# Reading a minibinder's interface with a DUF1579 protein

The target is a DUF1579 domain-containing protein from Cohaesibacter, possibly just one domain of it.

Target sequence: MSLNRTIRLLPLMLLGASAFVTASPASAKTFLEELHGSWRGLGTIHHKGSNPHDDPIACRIKAKFRANSDTLSLSGRCGSVSLTSSFSSTLTEDANGYVSGTPILQTGSMAKIGLEGNAEPNRLRLKGTDGTNEVFISFFLTGDGKFQTISGRNKGPKEVNEIVINWKKQ

Starting binder: MKITLEEFRELLRTGNKDDFDEEDLKEIVKELIKNNSVDEIDDIFFDSTDDGDFSKRMFRLYVEILKELQ

Structure prediction before any mutation:
């Protein structure tokens, strides 16, 4: 007969479990964020036409990543034995890891060819075409403040050049 | 001997490969790297429009030495 009345006074604490469910692993870097900084590039141009030969190339770039738009802006200069060029480019990564932008090491009409490709954890392969020319650039992260680029141009079935540059963070 | 950046610019413009052996050229480049920023040296090479054999030889040597220092 003494069990009538003690159950009703449970303080209903709202379970904050939903706050834990909203914690996403949003701290993973995009590929483009890894390229942020100032970089020194040293490499080789492999000319592949009717007079194939190799030339040294030296570059410096500044790359600025903007997290609010997942955008990397690059500017820089490269020189070889007989040519110098300045360039700027912008790359944007979408929510699916697709990257698009403009060529980095191309000049003239080749610099107008839009690039696109997929980011992977340690590499990014971009290419584009105007119907006759194909331009490409691949980035390979090695960690420890280094990456490599392999870029070039094909004209129809013919390789025009390939440029291999090793980059070290400054 | 030390060479200034302006003396180096003039050397690239007027230099003759027959006046130097390879070790002289290497020493010039190493001294430049020791006393100047790489950006300053790059700008001298990048601003050159002279594609003569001496300037090309110096640039190849410069890139080679930089690769060794990495």
């Amino acid at each position: 007969m003494s069990l009538n009345r003690t159950i009703r006074l449970l303080p209903l604490m709202l379970l904050g479990a939903s706050a834990f469910v909203t914690a996403s692993p949003a701290s993973a870097k995009t590929f483009l964020e890894e390229l942020h900084g100032s970089w020194r590039g040293l490499g080789t141009i492999h000319h592949k036409g009717s007079n194939p030969h190799d030339d040294p190339i030296a570059c410096r770039i500044k790359a600025k990543f903007r997290a609010n738009s997942d955008t990397l802006s690059l500017s820089g200069r490269c020189g070889s034995v007989s040519l110098t060029s300045s360039f700027s480019s912008t790359l944007t990564e979408d929510a699916n890891g697709y990257v698009s932008g403009t060529p980095i090491l191309q000049t003239g009409s080749m610099a107008k060819i839009g690039l696109e490709g997929n980011a992977e954890p340690n590499r990014l392969r971009l290419k584009g075409t105007d119907g006759t020319n194909e331009v490409f650039i691949s980035f390979f992260l090695t960690g420890d403040g280094k990456f490599q680029t392999i870029s070039g141009r094909n004209k129809g079935p013919k390789e025009v050049n390939e440029i291999v540059i090793n980059w070290k963070k400054q | 001997m030390k060479i200034t950046l302006e003396e180096f610019r003039e050397l690239l413009r007027t230099g003759n490969k027959d006046d130097f052996d390879e070790e002289d050229l290497k020493e010039i480049v190493k001294e430049l790297i020791k006393n100047n920023s790489v950006d300053e040296i790059d700008d001298i090479f990048f601003d050159s429009t002279d594609d003569g054999d001496f300037s090309k030889r110096m640039f190849r040597l410069y890139v080679e030495i930089l690769k060794e220092l990495q």

All structures and binding effects here are computed, not measured.

## Val38Leu

Q: Val38, in the binder's third helix, rests against target Arg40. What does a longer leucine do?

A: The replacement is predicted to improve binding. Leucine keeps the contact, and binder Asp39 gains a salt bridge to Arg40. The extra reach may better support the arginine's long side chain. This mutant becomes the baseline.

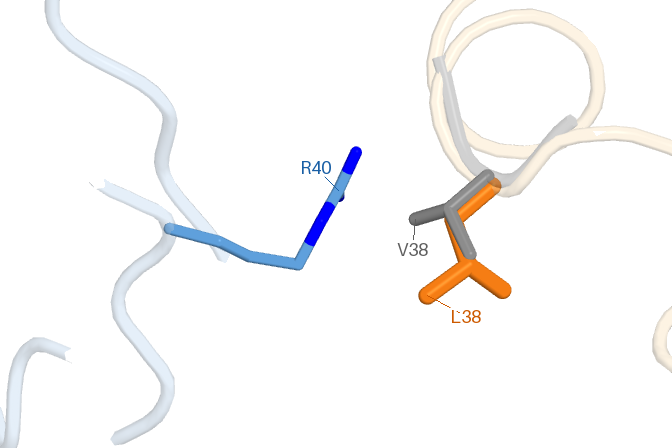
Val38Leu beside target Arg40, with the old side chain gray, the new one orange and target residues blue. Dashes in these pictures mark polar contacts in a single prediction; the text counts only contacts that most of the models share.

## Asp50Thr

Q: Binder Asp50, also in helix 3, only grazes target Ser82. Does exchanging it for neutral threonine matter?

A: Predicted binding is essentially unchanged. Threonine finds no lasting partner, suggesting this position contributes little. Elsewhere, a backbone hydrogen bond links binder Phe46 to target Thr84, while binder Arg60 loses its hydrogen bond to target Asp54's backbone. The baseline stays.

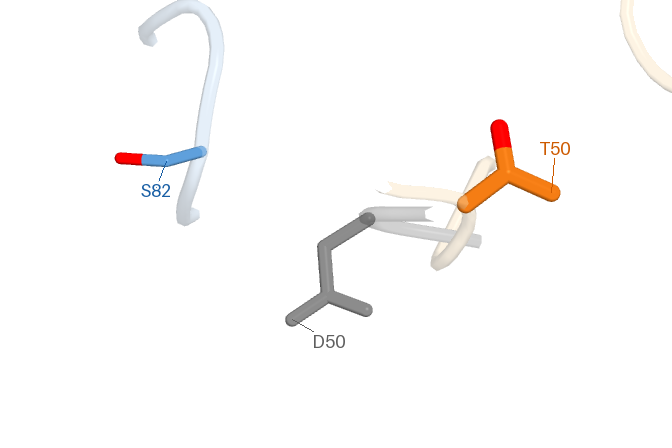
Asp50Thr near target Ser82.

## Lys56Gln

Q: Lys56, in binder helix 4, leans on the target's loop residue Val81. What if glutamine removes its charge?

A: Binding is predicted to hold steady, so lysine stays. Glutamine also meets Val81, although the binder's bond to target Asp54 again disappears. The contact probably uses the side chain's carbons rather than its charge.

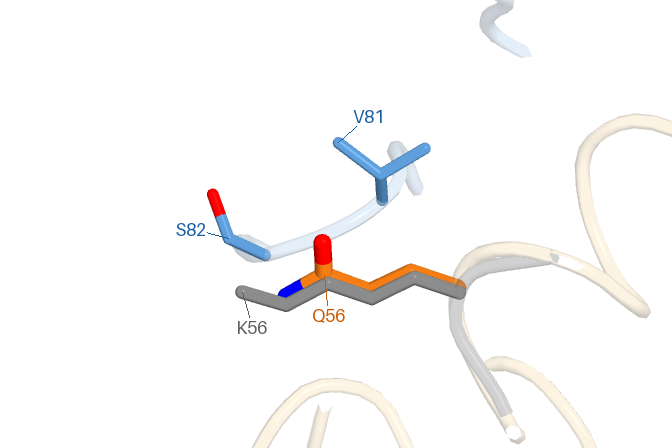
Lys56Gln with target Val81 and Ser82.

## Phe20Tyr

Q: Phe20 lies in a binder loop, without stable target contact. What comes of adding tyrosine's hydroxyl?

A: Little changes in predicted binding, probably because tyrosine also stays off the interface. Binder Thr49 now touches target Leu83, and the backbone bond between binder Phe46 and target Thr84 appears, but the baseline stands.

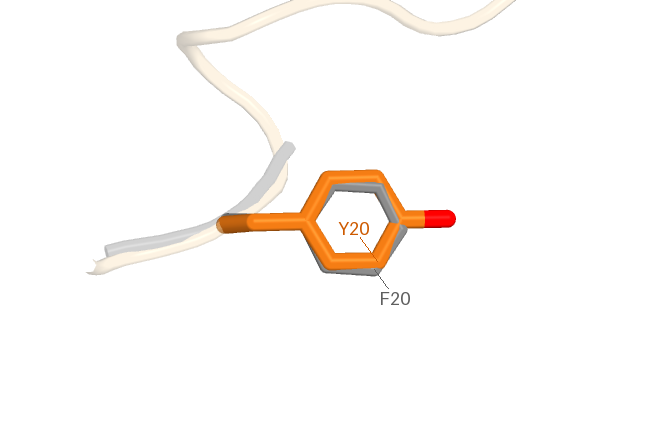
Phe20Tyr, with no target residue close enough to draw.

## Phe46Leu

Q: From helix 3, binder Phe46 covers target Ala58, Arg77, Cys78, Gly79 and Thr84. How does leucine, hydrophobic but smaller, compare?

A: It is predicted to impair binding severely and is dropped. Leucine reaches only Arg77 and Thr84, and the bond to target Asp54 is lost. Small residues such as alanine and glycine leave a strand surface open, and a broad ring probably covers it better.

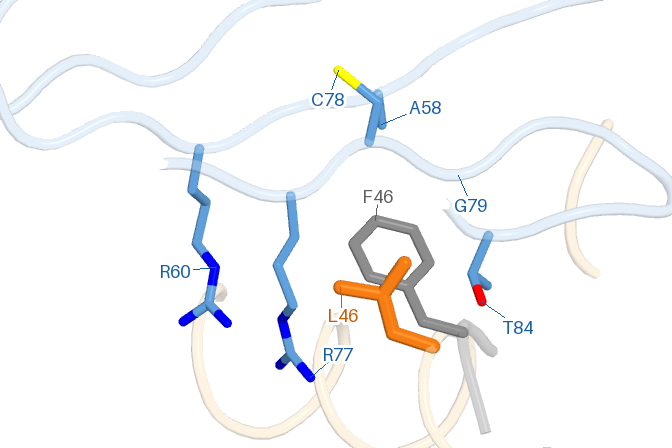
Phe46Leu with target Ala58, Arg60, Arg77, Cys78, Gly79 and Thr84.

## Arg60Tyr

Q: The binder's own Arg60, in helix 4, forms a salt bridge with target Asp55, bonds to Asp54's backbone and touches Pro56 and Val81. What happens with tyrosine?

A: The mutant is predicted to bind about as well, and arginine is retained. Tyrosine hydrogen-bonds to Asp55 and still lies against Pro56 and Val81, so the charge appears dispensable.

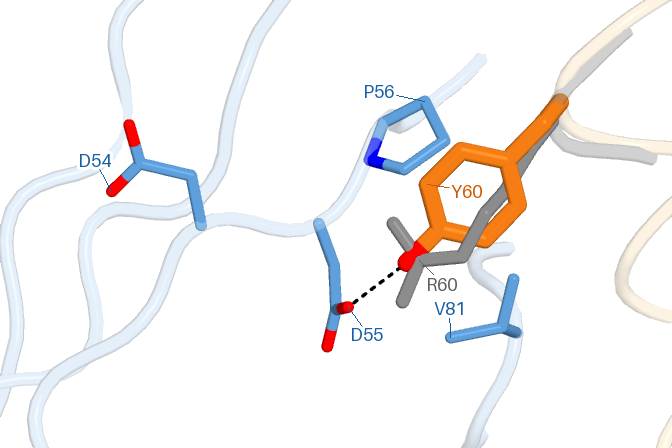
Binder Arg60Tyr with target Asp54, Asp55, Pro56 and Val81.

## Phe46Ile

Q: Binder Phe46 spreads over the target strands around Ala58 and Gly79. How does isoleucine fare there?

A: This replacement is predicted to impair binding greatly, and no reliable bound arrangement emerges. Isoleucine branches beside the backbone and plausibly cannot span the ring's patch. Phenylalanine stays.

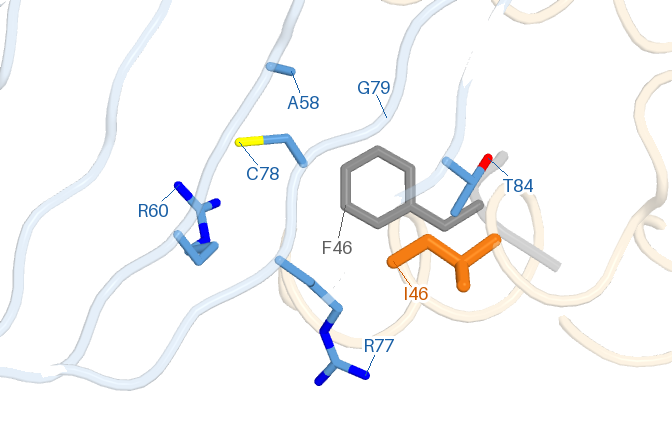
Phe46Ile with target Ala58, Arg60, Arg77, Cys78, Gly79 and Thr84.

## Leu66Ile

Q: Leu66, in binder helix 4, meets the target's strand residue Leu42. What does its isomer do?

A: Isoleucine is predicted to impair binding sharply and is set aside. It still touches Leu42, but binder Lys67 no longer does, and the bond to target Asp54 goes. The shifted branch may disturb helix packing, though the contacts hardly explain so large an effect.

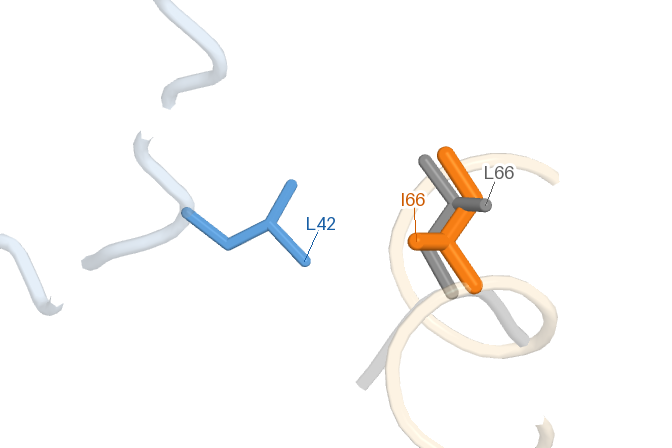
Leu66Ile beside target Leu42.

## Phe46Met

Q: What if flexible methionine replaces binder Phe46 over target Ala58, Arg77, Cys78, Gly79 and Thr84?

A: Methionine is predicted to impair binding, though less than leucine or isoleucine. It keeps these contacts except Ala58 and adds a backbone hydrogen bond with Thr84. Its length probably recovers part of the ring's coverage. The baseline remains.

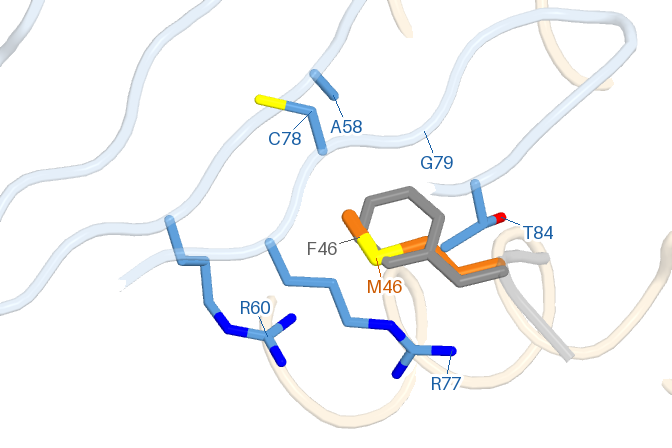
Phe46Met with target Ala58, Arg60, Arg77, Cys78, Gly79 and Thr84.

## Lys67Gln

Q: Binder Lys67, late in helix 4, also rests on target Leu42. Does glutamine change anything?

A: No real shift in binding is predicted, and lysine stays. Glutamine preserves the Leu42 contact, while the bond to target Asp54 drops out. Either side chain can presumably lay its carbons against leucine.

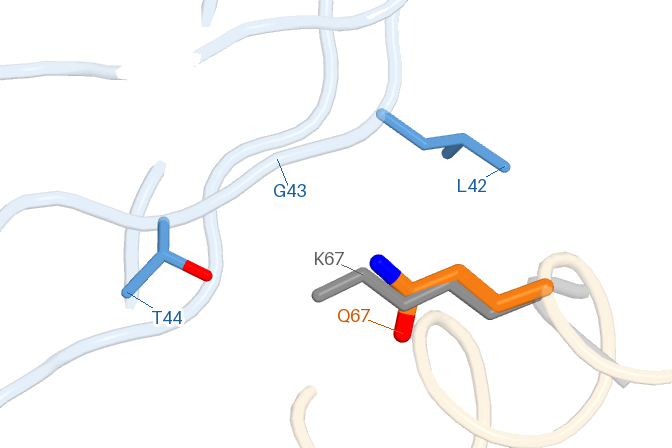
Lys67Gln with target Leu42, Gly43 and Thr44.

## Arg60Val

Q: Binder Arg60 reaches target Asp54, Asp55, Pro56 and Val81. What follows from shortening it to nonpolar valine?

A: Binding is predicted to stay about level, although only the Pro56 contact survives. Together with tyrosine, this suggests that the arginine's polar bonds add little, perhaps because water competes for them. The baseline is kept.

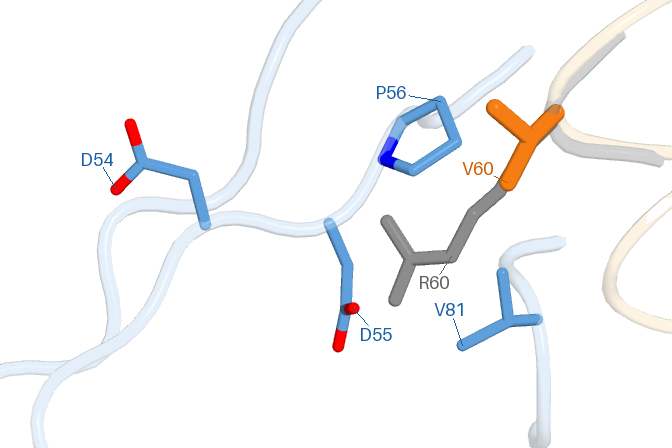
Binder Arg60Val with target Asp54, Asp55, Pro56 and Val81.

## Phe59Met

Q: Phe59, in binder helix 4, touches target Pro56, Ala58, Gly79, Ser80 and Val81. What does methionine do here?

A: It is predicted to improve binding and joins Leu38 in the baseline. Methionine touches only Gly79, Ser80 and Val81. However, binder Thr49 gains a hydrogen bond to target Thr84, binder Val63 reaches target Ile57, and binder Lys67 bonds to target Gly43's backbone. Binder Phe46 leaves Thr84, and the Asp54 bond is lost. A slimmer, flexible hydrophobic chain may let the helices settle more favorably.

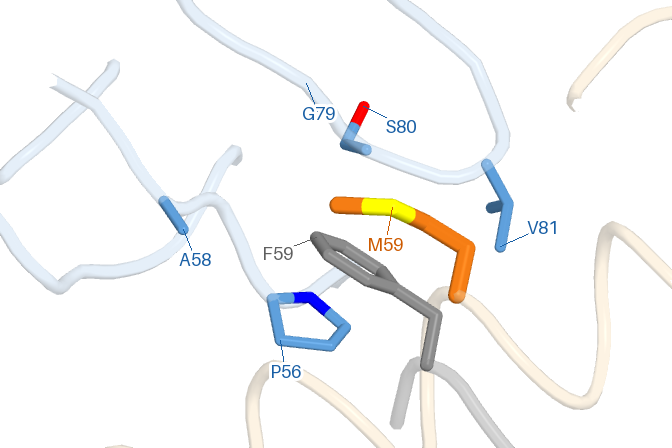
Phe59Met with target Pro56, Ala58, Gly79, Ser80 and Val81.

## Asp39Gln

Q: Binder Asp39, in helix 3, now forms salt bridges with target Arg40 and Arg60. What is the effect of neutral glutamine?

A: The change is predicted to impair binding heavily, so aspartate stays. Glutamine still touches target Arg60, but both bridges vanish, as does binder Val63's contact with target Ile57. These clustered arginines probably need a negative partner.

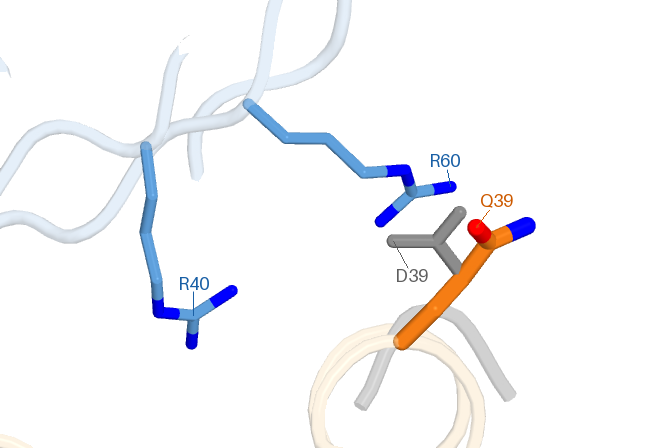
Asp39Gln with target Arg40 and Arg60.

## Phe46Val

Q: In the current baseline, binder Phe46 lies on target Ala58, Arg77, Cys78 and Gly79. How does valine compare?

A: Valine is predicted to impair binding drastically, leaving no dependable model of the complex. Like the other aliphatic replacements, it probably covers too little of this surface. Phenylalanine remains.

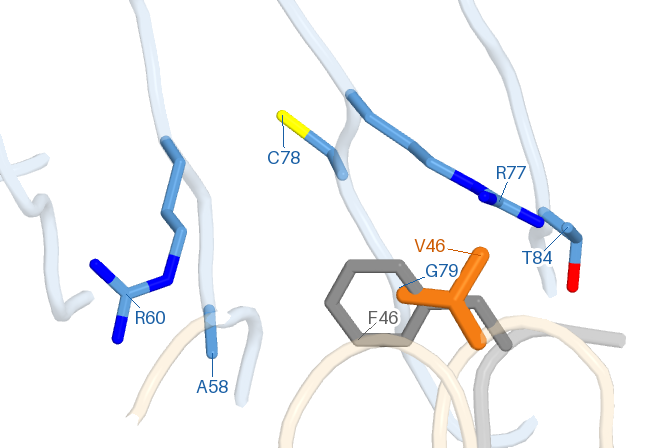
Phe46Val with target Ala58, Arg60, Arg77, Cys78, Gly79 and Thr84.

## Thr49Val

Q: Binder Thr49, in helix 3, hydrogen-bonds to target Thr84. What if valine puts a methyl in place of its hydroxyl?

A: The mutant is predicted to improve binding and becomes the baseline. Valine gives up the hydrogen bond and nestles against target Val81. Hydrophobic contact with this loop seems worth more than the polar link.

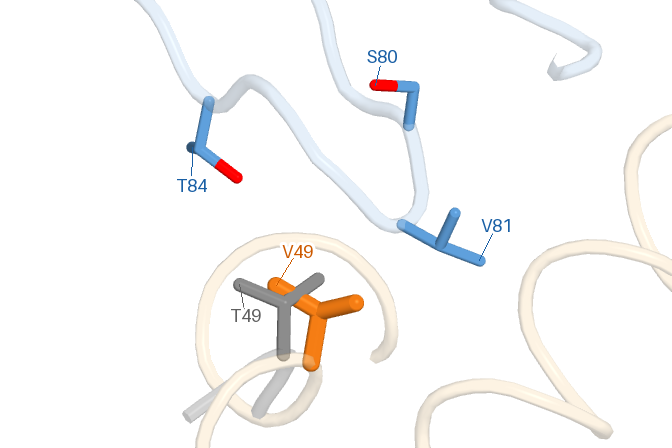
Thr49Val with target Ser80, Val81 and Thr84.

## Met59Asp

Q: Binder Met59 sits against target Gly79, Ser80 and Val81. What does short, charged aspartate do there?

A: Aspartate is predicted to impair binding severely and yields no trustworthy placement. A carboxylate would probably have to shed water without finding a positive partner. Methionine stays.

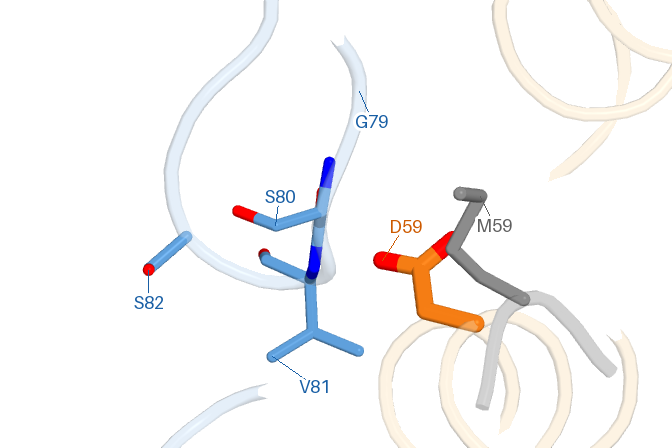
Met59Asp laid onto the baseline's pose, with target Gly79, Ser80, Val81 and Ser82.

## Met59Glu

Q: Glutamate is nearer in length to binder Met59. How does it fare against the same target residues, Gly79, Ser80 and Val81?

A: It too is predicted to impair binding greatly, with no convincing bound structure, and is dropped. Since phenylalanine and methionine both fit, negative charge is a likelier problem than length.

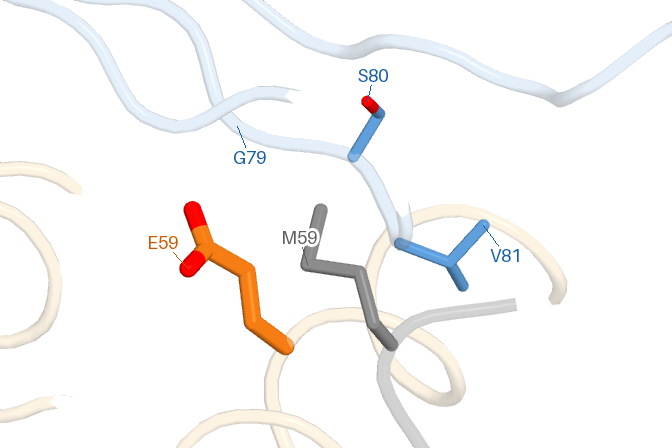
Met59Glu with target Gly79, Ser80 and Val81.

## The resulting design

The best design carries Val38Leu, Phe59Met and Thr49Val. It is predicted to bind far better than the starting binder, with a confidently modelled interface.

Final binder: MKITLEEFRELLRTGNKDDFDEEDLKEIVKELIKNNSLDEIDDIFFDSVDDGDFSKRMMRLYVEILKELQ

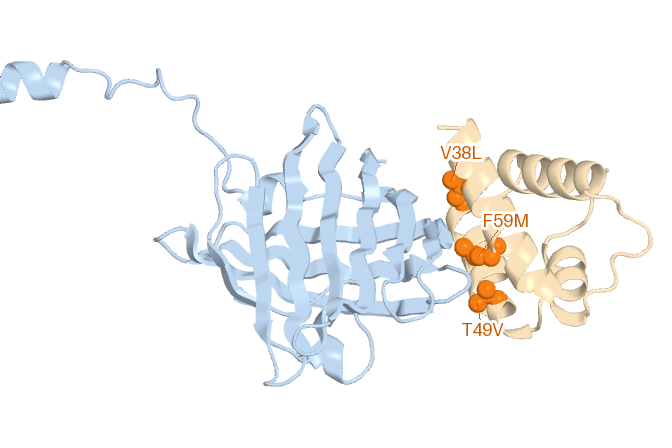
The final complex, with the target pale blue, the binder pale orange and side chains that differ from the start as orange spheres.

## What this target wants

The predictions favor acidic residues on binder helix 3, facing target Arg40, Arg60 and Arg77. Asp39 has direct support, while Asp42, Asp43 and Asp47 form modelled salt bridges but are untested.

They also favor hydrophobic side chains of particular shapes. Binder position 46 prefers phenylalanine over the target's Ala58 and Gly79 patch. Methionine at 59 and valine at 49 suit the target's Val81 loop, and leucines at 38 and 66 suit target Arg40 and Leu42, respectively. Binder positions 20, 50, 56, 60 and 67 tolerate the replacements tried without predicted gain.

The predictions argue against smaller aliphatic residues at binder position 46, isoleucine at 66, neutral glutamine at 39 and negative charge at 59.